User: What surface does this minibinder cover on its target, a TPR repeat-containing protein from Burkholderia?

Target: MKLDPANRLALEATGIAAIRRNRPDAAVGIFEGMNRAYPDDAHVIANLAVAYRRTGRIDDAMQLYRRVKTLNPPLAQWLYDEELEGVATP

Starting binder: MLGLTDFEFVELFSDVVSKSIARLHKKKGVSDDSSMEAYNDVKAEAADEFVAEYVDDENFDEAAQIVIDVLDEIAKEQ

Co-folded model of the target and the binder:
């Protein structure tokens, strides 16, 4: 089965819902899988960074932030402001 | 889940959720210039509608695992 745009949106929505339901470990699994299927998708990478931050994997989240900054600078700004600004310097 | 194979479940989930996303974008006025937060809010709400109607909240972790398993299978094909 090959993923199409509708599948990507729905799978992304599942990962976001997992974060909102305080299940960041599930979100990591979903977005890691999406990152393998859709490499260099800035929205997938940004959401994976959120999931990594929510599970305490700050260094991994920062690596992904730098990738998002190259791919989609406005999205990287959102990611930094919402998730990384307060935790990027422990 | 729902008596479906993993791929059948993801196809149903994708169809229902993508239509919900489109409807909620229109209802909430979310567009290409909306914030990432508004974009993510719509997606979370669409997924929650599917869970409420088809899965129930208690089965969310099982549904998420099916999604993970399908993504792993797709990755093997690439």
């Amino acid at each position: 089965m090959k993923l199409d745009p509708a599948n990507r949106l729905a799978l992304e929505a599942t990962g976001i819902a997992a974060i909102r339901r305080n299940r960041p470990d599930a979100a990591v699994g979903i977005f890691e899988g999406m990152n393998r299927a859709y490499p260099d998708d800035a929205h997938v990478i940004a959401n994976l960074a959120v999931a990594y931050r929510r599970t305490g994997r700050i260094d991994d989240a920062m690596q992904l932030y730098r990738r998002v900054k190259t791919l989609n600078p406005p999205l990287a700004q959102w990611l930094y402001d919402e998730e990384l600004e307060g935790v990027a310097t422990p | 889940m729902l008596g479906l194979t993993d791929f059948e479940f993801v196809e149903l989930f994708s169809d229902v959720v993508s239509k919900s996303i489109a409807r909620l974008h229109k209802k909430k006025g979310v567009s290409d210039d909306s914030s990432m937060e508004a974009y993510n809010d719509v997606k979370a709400e669409a997924a929650d509608e599917f869970v409420a109607e088809y899965v129930d909240d208690e089965n969310f972790d099982e549904a998420a695992q099916i999604v993970i398993d399908v993504l792993d299978e797709i990755a093997k094909e690439q």

Advisor: A mostly helical face. The binder's three helices cover a nonpolar patch that includes target Ala10, Leu11, Ala13, Ala17 and Ile30, bordered by Glu12 and several arginines. All structures and mutation outcomes here are computed by structure prediction, not measured.

User: True or false: the binder mutations Glu37Trp and Val51Glu together would boost affinity.

Advisor: False; predicted affinity goes down. On helix 2, Trp37 replaces a negative charge near target Glu82, hydrogen bonds to that residue and meets target Trp78, while Glu51 forms a salt bridge with target Arg21. However, helix 1 loses contacts with target Ala6 and Leu9, which may outweigh those additions. The starting design remains the incumbent.

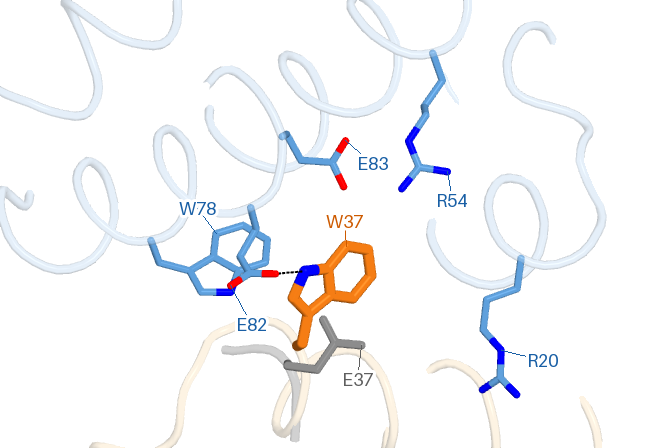
Glu37Trp, with the old side chain gray, the new one orange and target residues including Trp78 and Glu82 blue. Only one of the repeated predictions is pictured each time, with dashes for its possible hydrogen bonds; the description keeps to bonds found in a majority of the models.

User: Does Glu77Asn weaken or strengthen the association?

Advisor: It is predicted to do neither. Glu77 on helix 3 hydrogen bonds to the backbone of target Met1, whereas asparagine finds no lasting partner, so that bond seems dispensable.

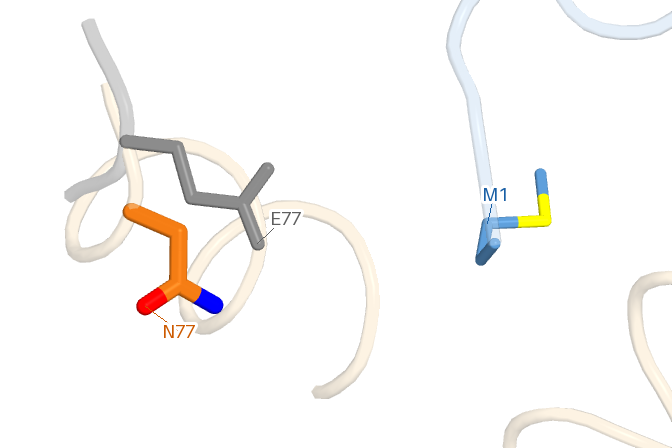
Glu77Asn with target Met1.

User: Is the Asn40Met mutant an improvement or a regression over the incumbent?

Advisor: A regression in predicted binding. This helix 2 residue leaves target Ile16 for Trp78. Other contacts shift too, and binder Asp41 loses its salt bridge to target Arg20. The longer, nonpolar side chain may seat the binder less favorably.

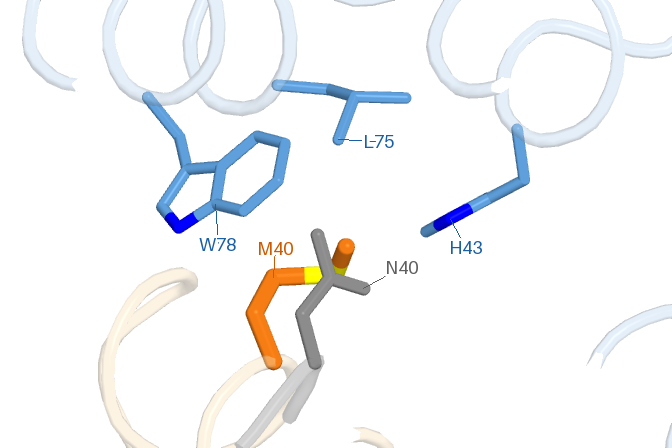
Asn40Met with target His43, Leu75 and Trp78, the old binder superimposed on the new pose.

User: Is binding gained or reduced with Glu37Asp?

Advisor: Neither; predicted binding is unchanged. The shorter aspartate adds a hydrogen bond to target Trp78 but still places a negative charge near target Glu82.

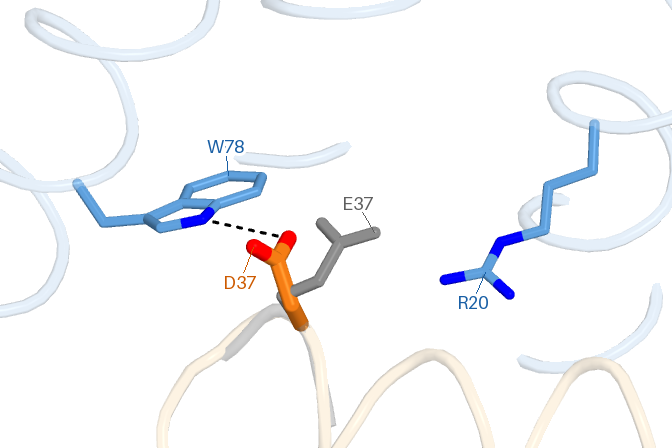
Glu37Asp with target Arg20 and Trp78.

User: True or false: Phe13Leu would raise affinity.

Advisor: True, predicted affinity goes up. Phe13 on helix 1 rests against target Ala10 and Thr14. Leucine keeps the Ala10 contact, and binder Val10 now reaches target Met1. A smaller hydrophobic side chain may fit more easily against this target helix. This mutant becomes the incumbent.

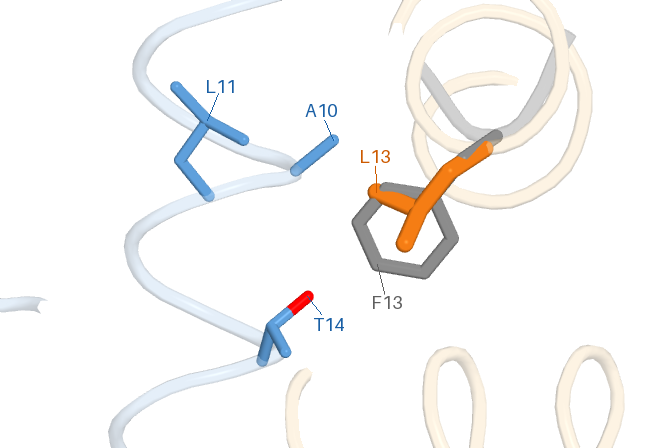
Phe13Leu with target Ala10, Leu11 and Thr14.

User: Does Glu37Ala with Ala64Ser weaken or strengthen the association?

Advisor: It weakens the predicted association. Ala37 removes the charge near target Glu82 and only grazes target Trp78. On helix 3, Ser64 brushes target Ala26 and Ile30, as alanine does, and binder Val10 loses target Met1. A hydroxyl may be unwelcome in those nonpolar surroundings, but either mutation could be responsible.

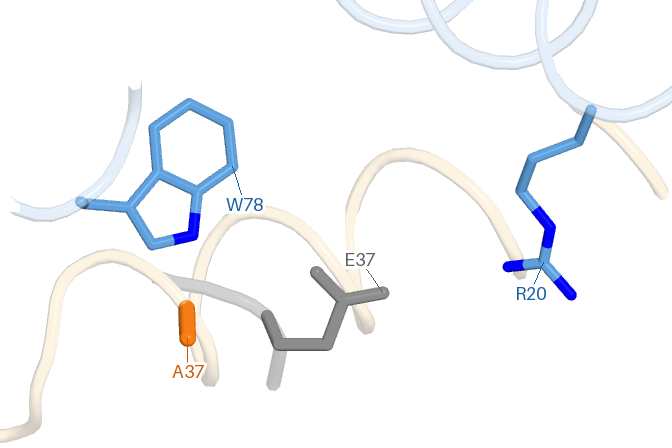
Glu37Ala with target Arg20 and Trp78.

User: Is Ala47Val with Ile74Leu an improvement or a regression?

Advisor: Neither; it is predicted to bind on par. Val47 on helix 2 keeps target Ala13 and adds Ala17, while Leu74 on helix 3 meets target Leu3 just as isoleucine does. Elsewhere, binder Ile68 gains target Ala26 and binder Ala44 loses target Arg20. The incumbent stays.

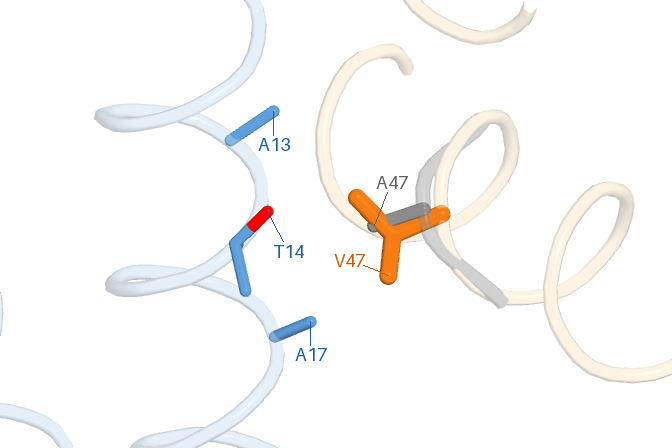
Ala47Val with target Ala13, Thr14 and Ala17.

User: Is binding gained or reduced with Asn40Leu plus Asp41Tyr?

Advisor: Reduced, according to the prediction. Leu40 keeps target Ile16 and adds Trp78, while Tyr41 gives up the salt bridge to target Arg20, which pairs with binder Asp48 instead. The effects cannot be separated, though the result echoes Asn40Met and hints that position 40 prefers a polar residue.

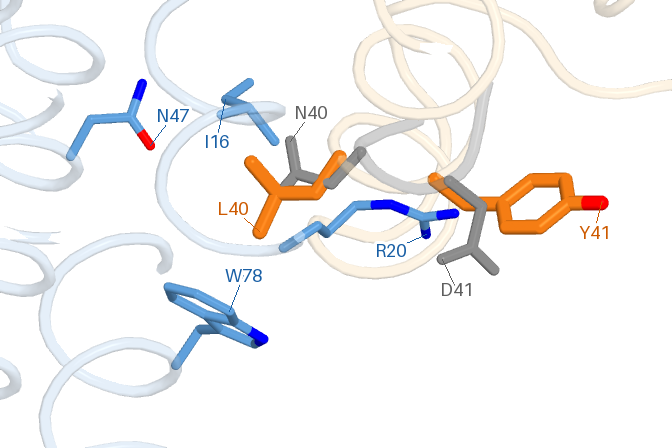
Asn40Leu and Asp41Tyr with target Ile16, Arg20, Asn47 and Trp78.

User: True or false: Asp48Leu would boost affinity.

Advisor: False; computed affinity falls. Asp48 on helix 2 forms a salt bridge with target Arg21. Leucine lies against target Ala17 and Arg21 but cannot balance the arginine's charge, and binder Phe60 loses its own contact with Arg21. Charge pairing probably matters more here than extra nonpolar surface.

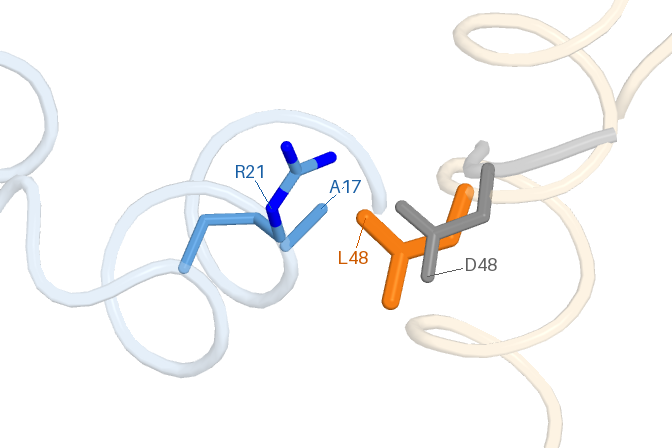
Asp48Leu with target Ala17 and Arg21.

User: Does Asp41Glu with Lys43Ala weaken or strengthen the association?

Advisor: Neither, as modelled. On helix 2, Glu41 only skims target Arg20, losing the salt bridge. Lys43 lies across target Leu9, Ala13 and Ile16 and pairs with Glu12, whereas alanine retains just Ala13. The contacts don't explain the tie, but it suggests these salt bridges are not essential.

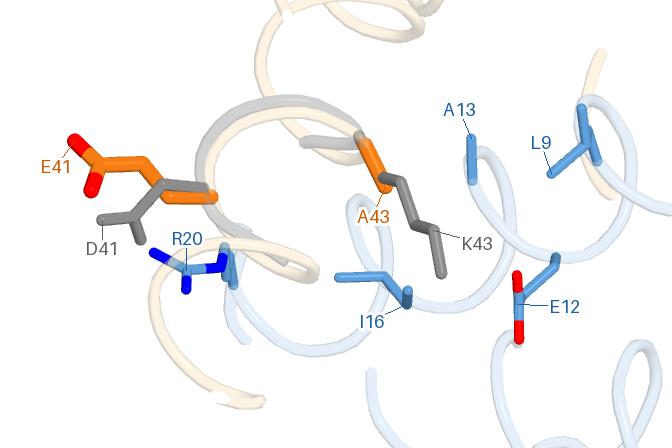
Lys43Ala and Asp41Glu with target Leu9, Glu12, Ala13, Ile16 and Arg20.

User: Is Glu37Asn an improvement or a regression over the incumbent?

Advisor: Neither; expected binding is on par. Asparagine removes the like charge near target Glu82 and hydrogen bonds to target Trp78. Since glutamate, aspartate and asparagine fare alike, that repulsion probably costs little.

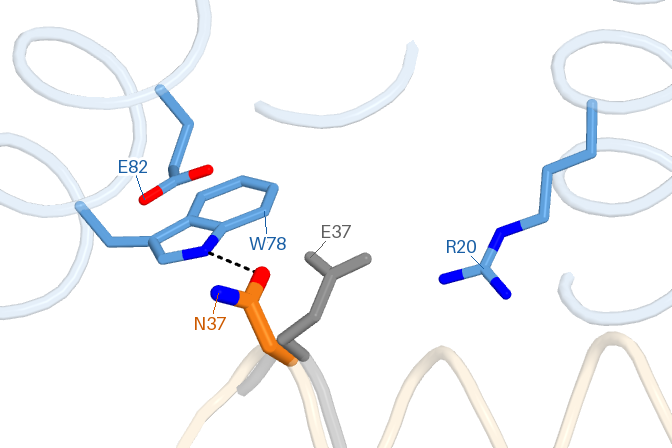
Glu37Asn with target Arg20, Trp78 and Glu82.

User: Is binding gained or reduced with Ala47Val alone?

Advisor: Neither; modelled binding is unchanged. Where alanine meets only target Ala13, valine also reaches Thr14 and Ala17, although binder Val10 loses target Met1. The wider contact is not enough to displace the incumbent.

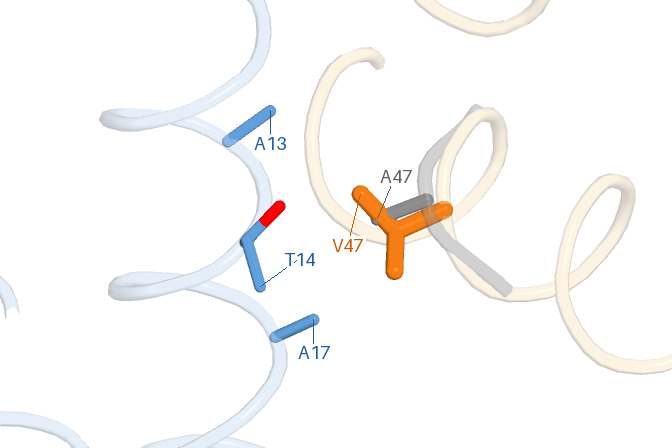
Ala47Val with target Ala13, Thr14 and Ala17.

User: True or false: Ile21Val with Ala47Val would boost affinity.

Advisor: True, predicted affinity rises. Val21 on helix 1 keeps isoleucine's contact with target Leu9, and Val47 again extends from target Ala13 to Ala17. Because Ala47Val alone is neutral, the gain appears to need Ile21Val, either by itself or in combination. Trimming one side chain while enlarging another may help the helices settle. Both join Leu13 in the new incumbent.

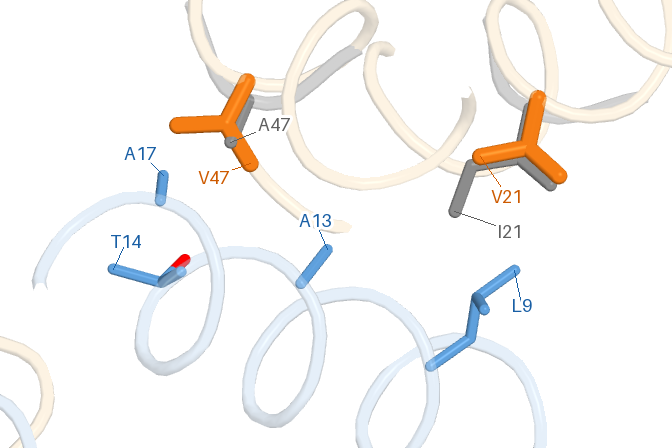
Ala47Val and Ile21Val with target Leu9, Ala13, Thr14 and Ala17.

User: Does Tyr39Arg weaken or strengthen the association?

Advisor: It strengthens the predicted association. Neither tyrosine nor arginine at this helix 2 position touches the target consistently, so the contacts offer no explanation. An effect on the binder's own fold or charge is possible. Arg39 is carried forward in the incumbent.

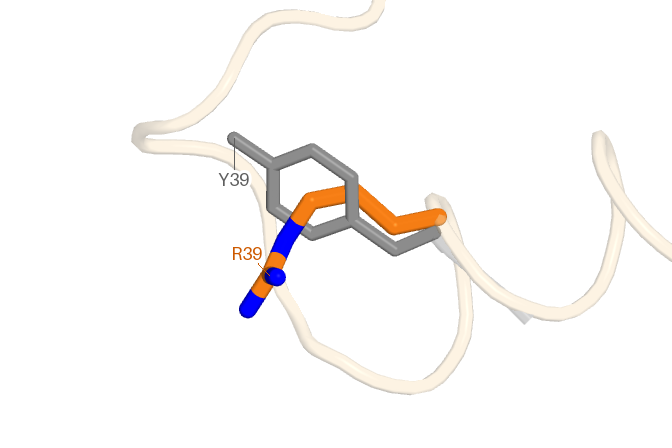
Tyr39Arg, with no target residue near enough to draw.

User: Is Leu13Arg an improvement or a regression?

Advisor: A regression in computed binding. In the incumbent, Leu13 lightly touches target Ala10 and Thr14. Arginine hydrogen bonds to Thr14, but binder Val67 loses target Ile30. Leucine thus outperforms both phenylalanine and arginine, suggesting that this spot suits a nonpolar residue of moderate size.

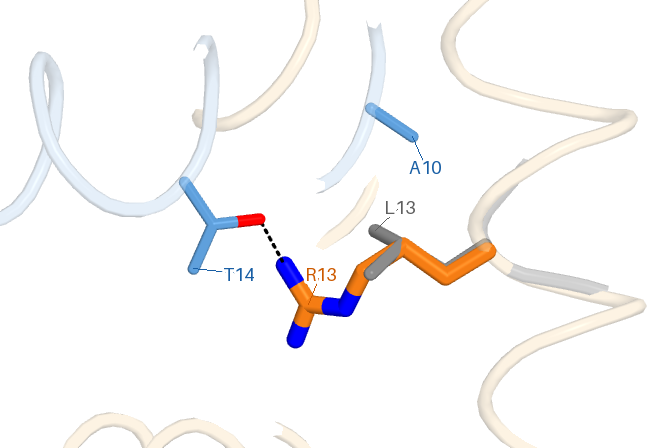
Leu13Arg with target Ala10 and Thr14.

User: Is binding gained or reduced with Val17Ile?

Advisor: Neither; predicted binding holds steady. Either side chain on helix 1 sits against target Ala10. Binder Ala44 picks up target Arg20 while binder Val47 loses target Thr14, and the extra carbon brings no evident benefit.

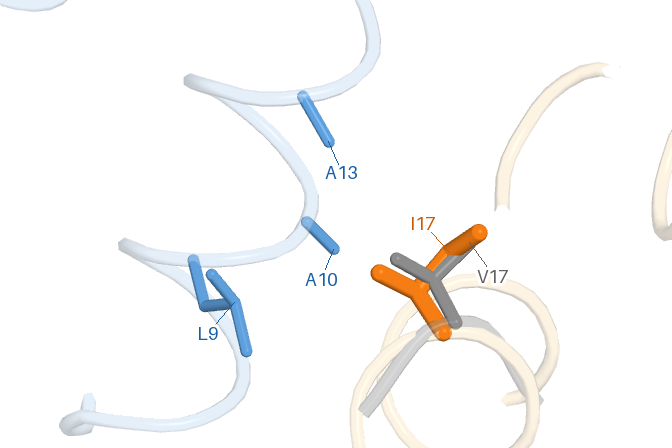
Val17Ile with target Leu9, Ala10 and Ala13.

User: True or false: Lys28Tyr with Met36Phe would raise affinity.

Advisor: False; predicted affinity stays level. Position 28 on helix 1 has no stable target partner before or after. On helix 2, Met36 touches target Trp78, and phenylalanine adds His43 and Leu75. Target Thr14 also trades binder Val47 for Val67. The broader contact brings no apparent advantage, so the incumbent stands.

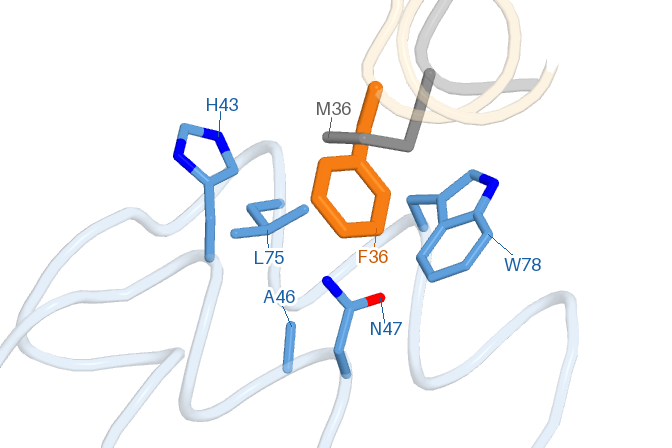
Met36Phe with target residues including His43, Leu75 and Trp78.

User: Which design is best overall?

Advisor: The one carrying Phe13Leu, Ile21Val, Tyr39Arg and Ala47Val. Its predicted binding is far better than the starting design's, and its interface is modelled with confidence.

Final binder: MLGLTDFEFVELLSDVVSKSVARLHKKKGVSDDSSMEARNDVKAEAVDEFVAEYVDDENFDEAAQIVIDVLDEIAKEQ

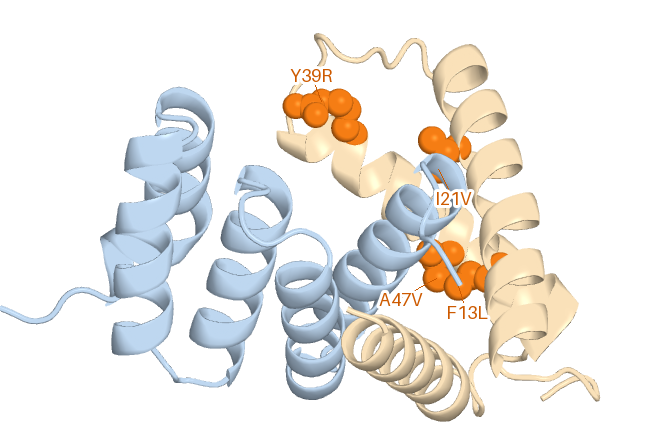
The final complex, with the target pale blue, the binder pale orange and side chains that differ from the start as orange spheres.

User: What does this target want from a binder?

Advisor: The predictions favor compact hydrophobic side chains against the target helix running through Leu9, Ala10, Ala13 and Ala17: binder Leu13, valine or isoleucine at 17, and Val21 together with Val47. On helix 3, binder Phe60 covers target Ala17 and Ala18, while binder Val67, Ile68 and Leu71 gather around target Ile30, although no mutant tests those positions.

Around that core, acidic residues meet the target's arginines. Binder Asp48, paired with target Arg21, has the clearest support. Binder Asp57, Asp61 and Asp72 form untested salt bridges with target Arg21, Arg23 and Arg36, respectively. The predictions also favor keeping binder Asn40 against target Ile16 and, for unclear reasons, arginine at binder position 39. Position 37 accepts glutamate, aspartate or asparagine.

They disfavor phenylalanine or arginine at binder position 13, methionine at 40 and leucine at 48, along with the pairs Glu37Trp and Val51Glu, Glu37Ala and Ala64Ser, and Asn40Leu and Asp41Tyr. Several of these add a local contact while losing others elsewhere, so the predictions favor side chains that fit without disturbing the rest of the interface.